Target, a DUF2188 domain-containing protein from Alphaproteobacteria: MDGSPTKSRYYVVYDDGAWMIQCDGENSEPYMYRNDAFRDAVALAHLDGRNGRLADVIVQSEDDLFRPGWDSTRDSYPPPLVPEH

Starting nanobody: QVQLVESGGGLVQAGGSLRLSCAASGFTDDILGMRWYRQAPGKEREWVAAILVIDGYTYYADSVKGRFTISRDNAKNTVYLQMNSLKPEDTAVYYCNVLEVTGGRLGENYWGQGTQVTVSA

Structure prediction before any mutation:
């Protein structure tokens, strides 16, 4: 299997009163805190990277904009956790 | 049959220590992470600590940093939470949580039944 040209993207989003991870049309269970969802999303992306698939995590910030949070090609594991507001 | 069995809870004076254990069995796929959560009466459940099994990295909530240590027995799927310098605010039911990677992109969460920790002044 050639995973090199395909990149998995995990979104950490706030929707319907909770945080969740979205990837490939699937939604996670709800999370109360963004950092919990972010930590899990990065762990999943890191596992994809260990399996030869590029992956990143995109996070909805407090201003509702989406920003890069972690990328298997650029960032170290483990990611820093950020304070929640 | 997947089972998570917490133990080690109890009543302790402030400043004291407890060690919680969670024995995980019945998993047929890889465990990605093992975690501790807690829930005090009338409050929402909050994350406390996590260990990622793939590489052993540990994470802690700010409220427990420096006081609690999560660890794993390398020979078995057992996770521990060493709780030192306990405060009355640490009183809660502590839950073990395991994230299993089964083939889907997002994995599945499993929860234990919880163990009560009560810290008296």
């Amino acid at each position: 299997m050639d995973g090199s040209p395909t990149k998995s993207r995990y979104y950490v989003v706030y929707d319907d009163g909770a945080w969740m991870i979205q990837c490939d049309g699937e939604n996670s269970e709800p999370y109360m805190y963004r950092n919990d969802a972010f930590r899990d999303a990065v762990a999943l992306a890191h596992l994809d990277g260990r399996n030869g698939r590029l992956a990143d995590v995109i996070v909805q910030s407090e201003d509702d904009l989406f920003r890069p949070g972690w990328d298997s090609t650029r960032d170290s594991y483990p990611p820093p956790l950020v304070p929640e507001h | 049959q997947v089972q998570l069995v917490e133990s080690g809870g109890g009543l302790v004076q402030a400043g004291g220590s407890l060690r919680l254990s969670c024995a995980a069995s019945g998993f047929t796929d890889d465990i990605l992470g093992m975690r501790w959560y807690r829930q005090a009466p009338g409050k929402e459940r909050e994350w406390v600590a996590a260990i990622l099994v793939i590489d052993g990295y540990t994470y802690y909530a700010d409220s427990v940093k420096g006081r609690f240590t999560i660890s794993r027995d390398n020979a078995k799927n057992t996770v521990y939470l060493q709780m030192n310098s306990l405060k009355p605010e640490d009183t809660a039911v502590y839950y073990c949580n395991v994230l299993e990677v089964t083939g889907g992109r997002l994995g599945e969460n499993y929860w234990g039944q919880g163990t009560q920790v009560t810290v008296s002044a």

The site centered on a target helix carrying Asp40, Ala43, Leu44, Leu47 and Arg50. On one side lay Tyr77 and Pro78, and on the other, strand residues Tyr10 and Ile21 and a loop from Cys23 to Ser28. The nanobody's CDR1 loop faced the helix, CDR2 reached toward Tyr77, and CDR3 met the strands and loop.

All structures and outcomes here were computed, not measured. Nanobody numbering simply follows the sequence. Each mutant was built on the working design, the best so far, and displaced it only by improving on it.

## Mutant 1: CDR2

L52T/I54L/Y57R changed Leu52, which touched the target's Ala43 and Tyr77, Ile54, which met its Arg50, and Tyr57, which lay against its Tyr77 and Pro78. Predicted affinity was lower, and the nanobody could not be placed reliably. Giving up hydrophobic surface and adding positive charge near the target's Arg50 may both have contributed.

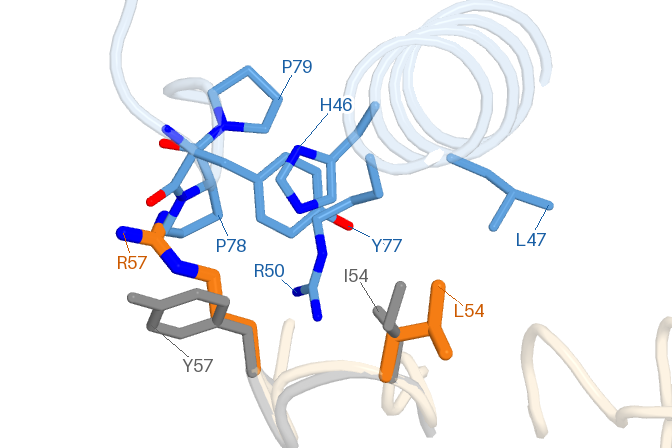
Y57R and I54L laid onto the earlier pose near target Arg50, Tyr77 and Pro78, with old side chains gray, new ones orange and target residues blue. Only one of the repeated predictions is pictured each time, with dashes for its possible hydrogen bonds; the text counts only contacts that most of the models share.

## Mutant 2: two glycines

G33M/G107P replaced CDR1 and CDR3 glycines that had no lasting target contact. The pair came out ahead in the prediction and became the working design. Met33 reached the target's Ala43 and Tyr77, and Pro107 its Ile21, Ser28 and Leu44, though binder Tyr57 and Leu106 lost some packing. Both added nonpolar surface, and proline may also have stiffened CDR3.

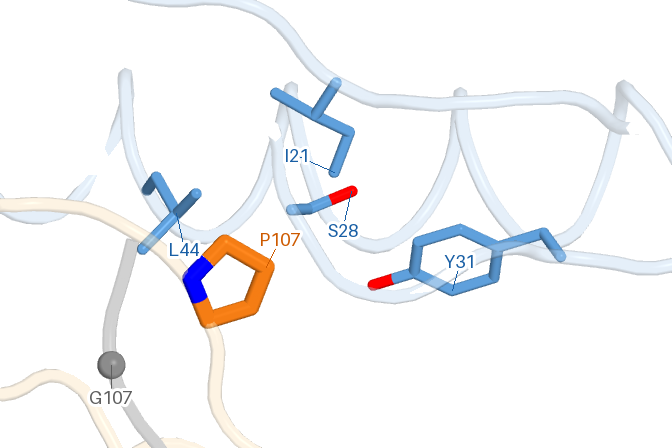
G107P beside target Ile21, Ser28 and Leu44.

## Mutant 3: all three loops

M33F/L52Q/L106Y altered Met33, on the target's Ala43 and Tyr77, Leu52, now only grazing its His46, and Leu106, on its Glu26 and Asn27. The combination was expected to hurt, and no dependable pose emerged. The rings may have been awkward fits, or glutamine too polar.

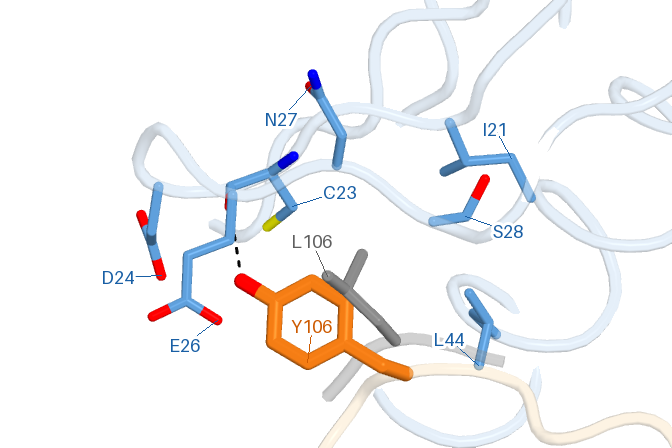
L106Y with target Ile21, Glu26 and Asn27.

## Mutant 4: positions 52, 107 and 109

In L52V/P107F/N109Y, Pro107 had rested on the target's Ile21, Ser28 and Leu44, while Leu52 brushed its His46 and Asn109 its Tyr31 and Asp40. A large predicted loss followed, with the binding position uncertain. Perhaps CDR3 could not accommodate the rings or spare its proline.

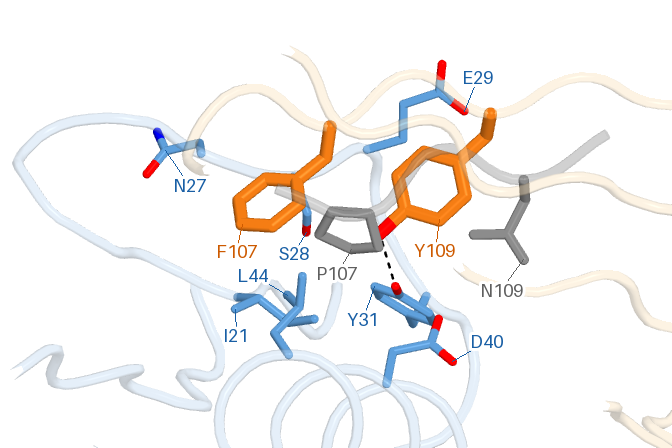
P107F and N109Y near target Ile21, Tyr31 and Leu44.

## Mutant 5: positions 59, 99 and 106

Y59L/L99P/L106F replaced Tyr59, against the target's Pro78, Leu99, against its Asp40, and Leu106, against its Glu26 and Asn27. This mutant fell far behind in the prediction and had no convincing pose. Proline lacks a backbone NH and may have distorted the base of CDR3.

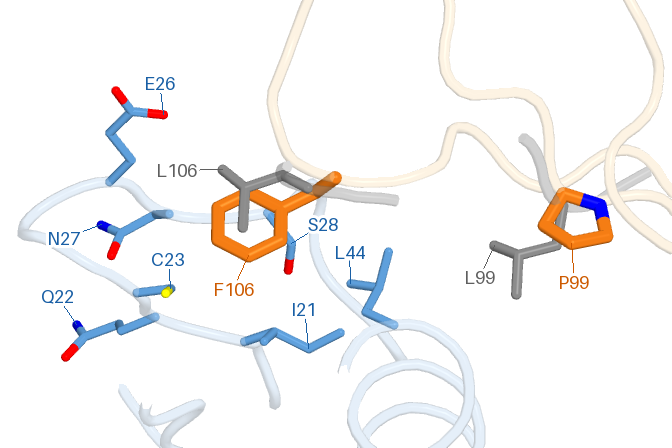
L106F and L99P with target Glu26, Asn27 and Leu44.

## Mutant 6: CDR1

D29G/D30E/M33G changed two aspartates without regular target contacts and removed Met33 from the target's Ala43 and Tyr77. Predicted affinity was about the same, so the working design stayed. The nanobody shifted: Glu30 met the target's Leu47 and Leu52 its Ala43, while Asp55 traded a salt bridge with target Arg50 for a hydrogen bond to target Tyr77. Methionine was apparently dispensable in this combination.

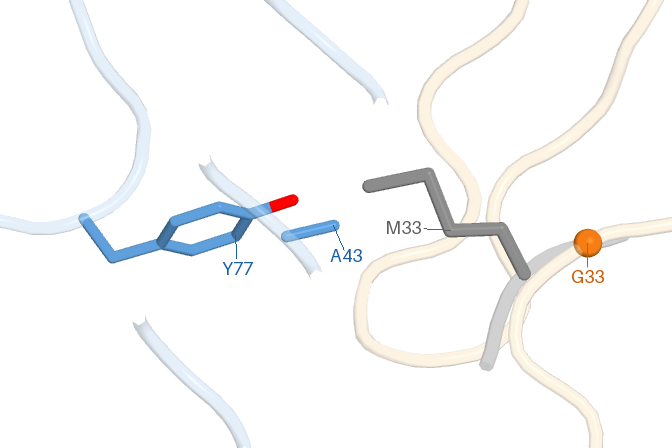
M33G beside target Ala43 and Tyr77.

## Mutant 7: positions 59 and 99

Y59H/L99F changed the binder's contacts with target Pro78 and Asp40, respectively. It was computed to be strongly unfavorable, leaving no trustworthy pose. Histidine offers less hydrophobic surface than tyrosine, and phenylalanine may have crowded the helix, but their effects could not be separated.

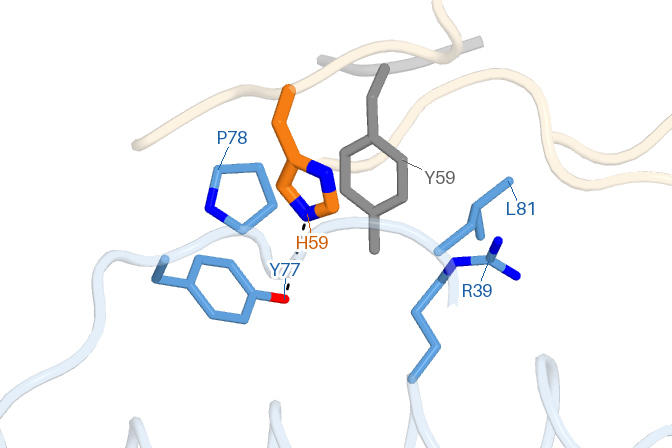
Y59H near target Arg39, Tyr77 and Pro78.

## Mutant 8: positions 55, 99 and 105

D55N/L99S/R105P removed Asp55, salt-bridged to the target's Arg50, Leu99, on its Asp40, and Arg105. That arginine hydrogen-bonded to target Ser8 and paired with Asp24 and Asp48, but sat near the like-charged Arg53. Predicted affinity was far lower, and the pose was unresolved. Lost charge pairing may have mattered, although every mutant replacing Leu99 had fared this badly.

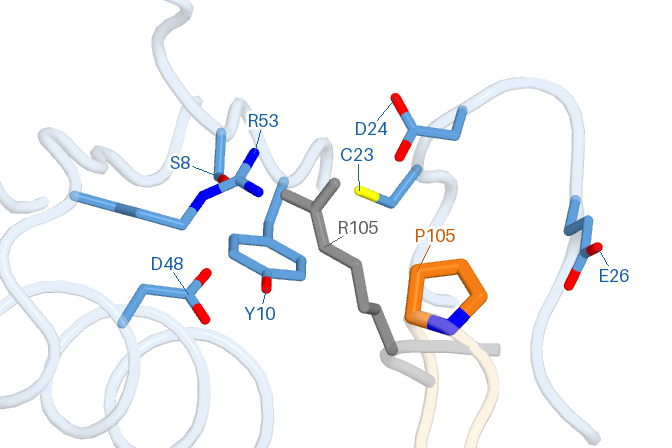
R105P among target Ser8, Asp24, Asp48 and Arg53.

## Mutant 9: CDR1 and the helix

Before L32G/M33V/R35N, Leu32 lay on the target's Ala43, Leu44 and Leu47, Met33 touched its Ala43 and Tyr77, and Arg35 formed a salt bridge with its Asp40. The result was a predicted gain, and all three were carried forward.

Val33 met target Leu47, which Gly32 just grazed, and Asn35 had no stable contact. Binder Leu52 and Tyr57 gained the target's Arg50, and Pro107 its Asp40. Smaller CDR1 side chains may have let the other loops settle better.

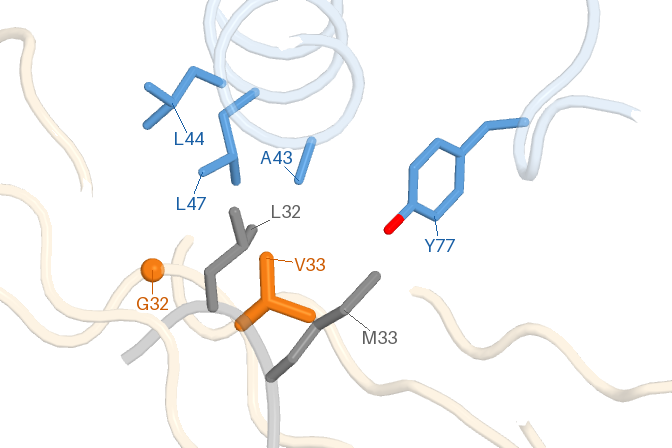
M33V and L32G beside target Ala43, Leu44 and Leu47.

## Mutant 10: positions 33, 54 and 59

V33I/I54L/Y59S changed Val33, on the target's Leu47, Ile54, skimming its Leu47 and Asn51, and Tyr59, which now hydrogen-bonded to its His46 and leaned on its His46 and Tyr77. The mutant came out behind in the prediction. Ile33 touched target Ala43, Leu54 target Leu47 and Ser59 target Pro78. The binder's Leu52 and Tyr57 lost their packing on target Arg50, but the contacts singled out no cause.

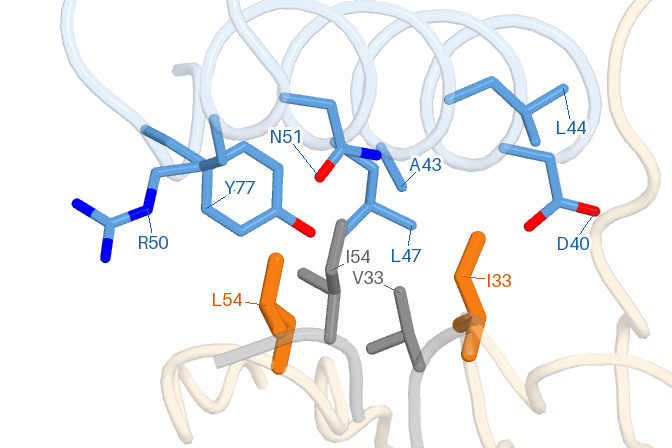
V33I and I54L near target Ala43, Leu47 and Arg50.

## Mutant 11: two tyrosines and an arginine

Y57L/Y59S/R105N replaced Tyr57, on the target's Arg50, Tyr59, on its His46 and Tyr77, and Arg105, bonded to its Ser8 and Asp24 but close to its Arg53. Predicted affinity was higher, making this the working design.

In a shifted pose, Leu57 packed against target Tyr77, and Ser59 hydrogen-bonded to that tyrosine while touching Pro78. Asn105 lay along the target's Cys23, Asp24 and Glu26. Relief of charge repulsion and a slimmer CDR2 were plausible reasons, though Y59S had also appeared in the preceding loss.

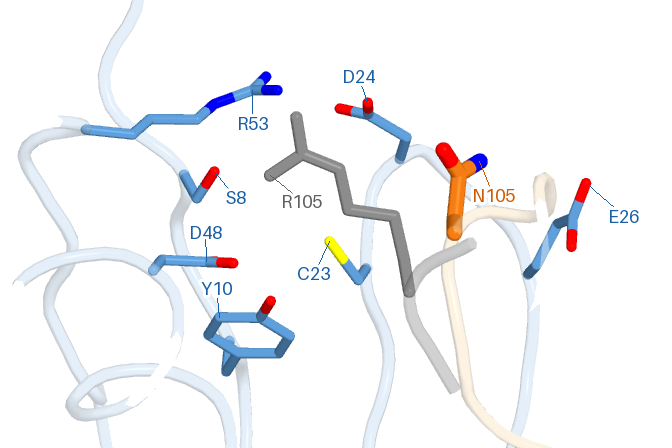
R105N with target Cys23, Asp24, Glu26 and Arg53.

## Mutant 12: positions 54 and 106

I54S/L106F changed Ile54, on the target's Leu47 and Arg50, and Leu106, now nestled among its Tyr10, Ile21, Cys23 and Glu26 to Ser28. The pair was computed to be unfavorable. Ser54 scarcely reached target Leu47. Phe106 made a backbone hydrogen bond to target Glu26 but lost Tyr10, and binder Asn105 left the target's Cys23 and Asp24. Poorer packing at either end could explain the drop.

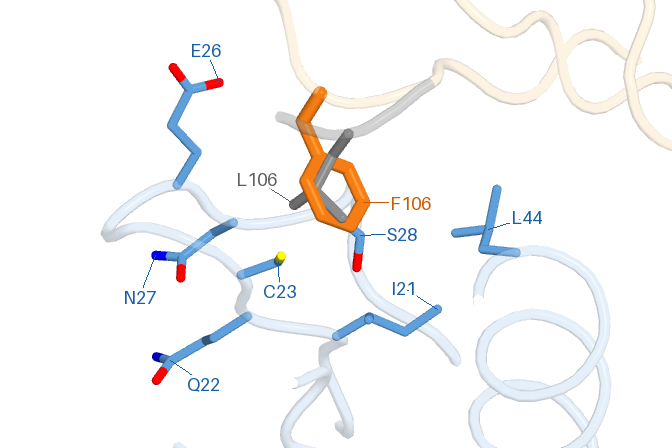
L106F beside target Ile21, Cys23 and Glu26 to Ser28.

## Mutant 13: positions 57, 58 and 105

L57E/T58P/N105G replaced Leu57, on the target's Tyr77, Thr58, at the fringe of its Tyr77 and Pro78, and Asn105, along its Cys23, Asp24 and Glu26. The prediction showed a large loss. Glu57 hydrogen-bonded to target His46, Pro58 made no consistent contact, and Gly105 only brushed target Tyr10 and Leu44. Binder Ser59 lost target Tyr77 and Asp55 its bond to target His46, suggesting that both loops had loosened.

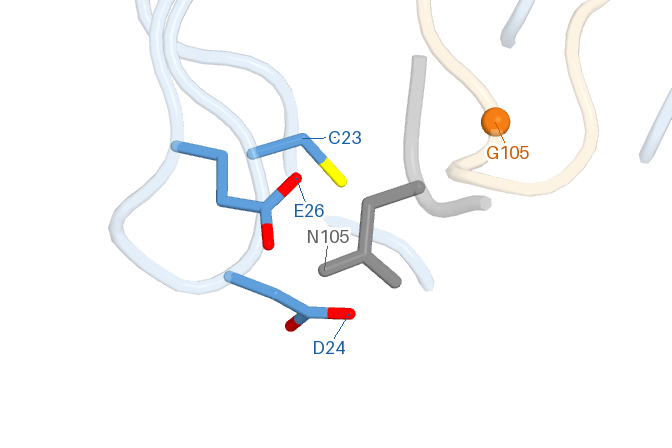
N105G next to target Cys23, Asp24 and Glu26.

## Mutant 14: position 109

N109S shortened a CDR3 residue that lightly touched the target's Glu29 and Tyr31. This replacement was expected to help, and it joined the working design. Ser109 had no steady partner, but Val33 gained the target's Ala43 and Asn35 a hydrogen bond to its Asp40. The benefit seemed indirect, perhaps from better seating on the helix.

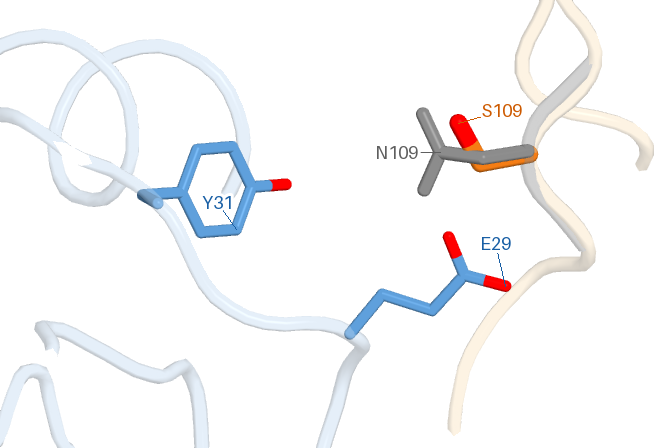
N109S near target Glu29 and Tyr31.

## Mutant 15: three tryptophans

S59W/V101W/P107W enlarged Ser59, on the target's Tyr77 and Pro78, Val101, on its Leu47, and Pro107, on its Leu44. Predicted affinity dropped sharply. Yet each ring spread further across the target: Trp59 to Arg39 and Pro79, Trp101 to Leu44, Asp48 and Asn51, and Trp107 to Tyr10, Ile21, Cys23 and Ser28. Binder Asn105 lost its packing on target Glu26. Broader contact probably came at the expense of fit.

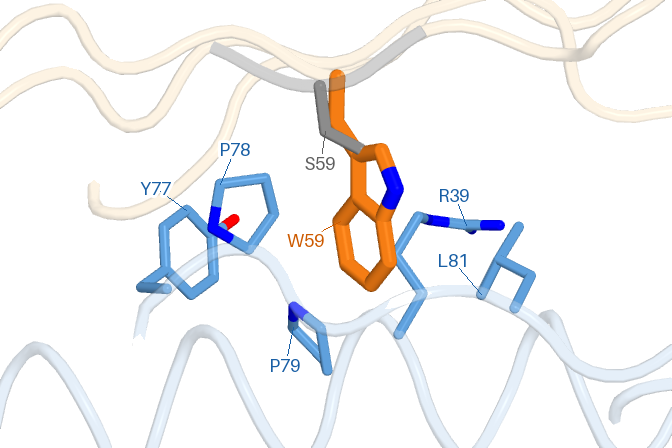
S59W with target Arg39, Tyr77, Pro78 and Pro79.

## Mutant 16: position 108

E108Y replaced a CDR3 glutamate that had no persistent target contact. Predicted affinity was essentially unchanged, and the replacement was not kept. Tyr108 found no partner either, so this side chain probably lay outside the interface.

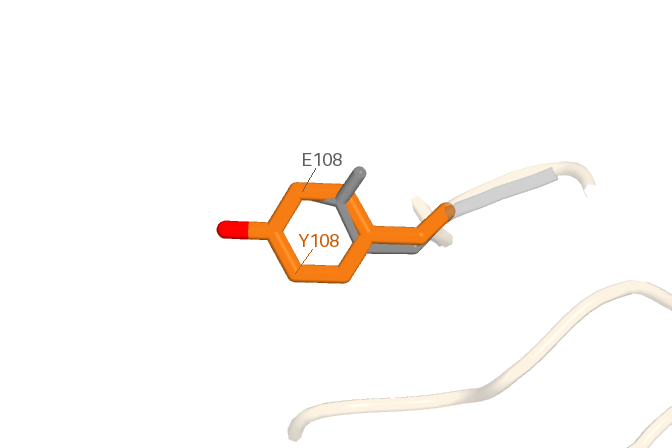
E108Y, with no target residue close enough to be drawn.

## Mutant 17: positions 35, 50 and 107

N35A/A50L/P107R changed Asn35, hydrogen-bonded to the target's Asp40, Ala50, just reaching its Tyr77, and Pro107, on its Leu44. The mutant finished far behind in the prediction, without a credible pose. Alanine could not keep the hydrogen bond, and arginine was probably a poor match for the target's nonpolar Leu44.

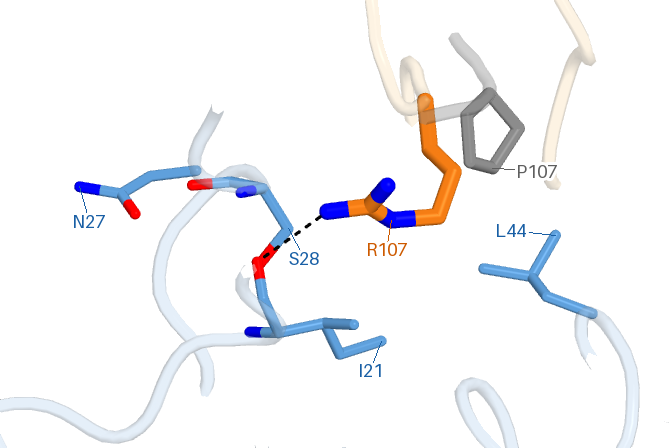
P107R near target Ile21, Ser28 and Leu44.

## Mutant 18: positions 32, 101 and 104

G32I/V101I/G104A enlarged Gly32, which had no regular contact, Val101, on the target's Leu47, and Gly104, grazing its Glu26. The computed outcome was about even, and the working design stood. Ile32 covered target Leu44 and Leu47, Ile101 met Leu44, and Ala104 met Glu26. Those gains may have been offset as Val33 lost the target's Ala43 and Asn35 its bond to target Asp40.

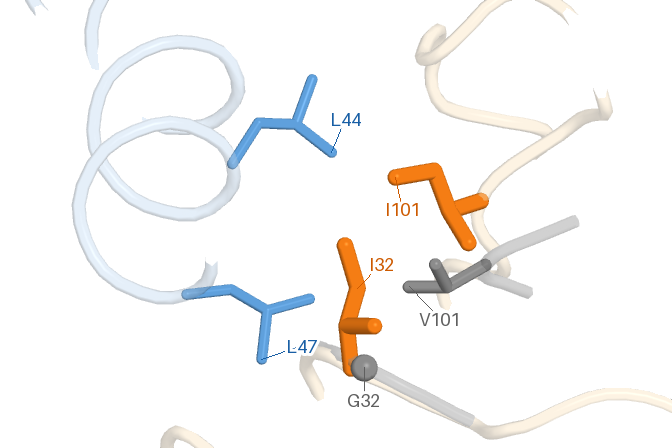
G32I and V101I beside target Leu44 and Leu47.

## Mutant 19: position 33

V33M lengthened the CDR1 side chain resting on the target's Ala43. It brought a predicted loss. Met33 still touched that alanine, but binder Leu52 no longer did, and Asn35 lost its hydrogen bond to target Asp40. Methionine had been part of an earlier gain, but in this setting the compact valine apparently left its neighbors more room.

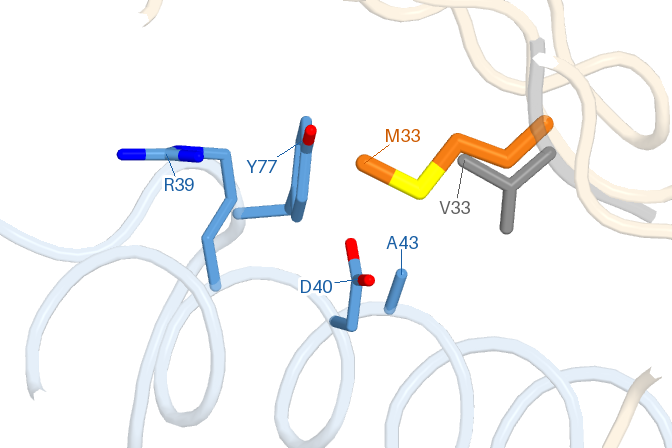
V33M with target Asp40, Ala43 and Tyr77.

## What this target wants

The best design was mutant 14, which carried L32G/G33V/R35N/Y57L/Y59S/R105N/G107P/N109S and had a confidently modelled interface and far higher predicted affinity than the start.

Final nanobody: QVQLVESGGGLVQAGGSLRLSCAASGFTDDIGVMNWYRQAPGKEREWVAAILVIDGLTSYADSVKGRFTISRDNAKNTVYLQMNSLKPEDTAVYYCNVLEVTGGNLPESYWGQGTQVTVSA

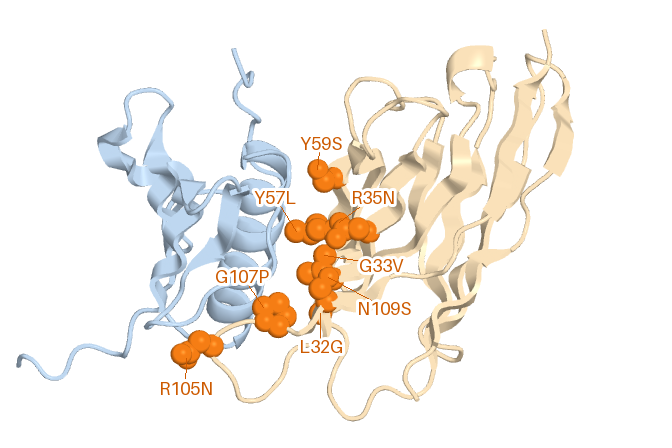
The final complex, with the target pale blue, the binder pale orange and side chains that differ from the start as orange spheres.

Along the target's helix, the predictions favored modest side chains: Val33 on Ala43, Asn35 bonded to Asp40, Leu99 against Asp40, Val101 on Leu47 and Pro107 on Leu44. In CDR2, they favored aliphatic Leu52, Ile54 and Leu57 over the target's Ala43, Leu47, Arg50 and Tyr77, acidic Asp55 opposite its Arg50, and small Ser59 by its Tyr77 and Pro78. In CDR3, neutral, polar Asn105 followed the target's loop at Cys23 to Glu26, and Leu106 fitted beside its Tyr10 and Ile21. Framework Glu44 and Trp47, never varied, met the target's Tyr33 and Arg39.

Most of these preferences came from combined replacements. The isolated ones favored valine over methionine at binder position 33 and serine over asparagine at 109, and showed little difference at 108. The predictions argued against aromatic rings at 106 or 107 and against replacing Leu52, Ile54, Leu99 or Pro107, always in combination with other changes. Overall, they favored compact side chains that let all three loops settle together over bulk added for extra contact.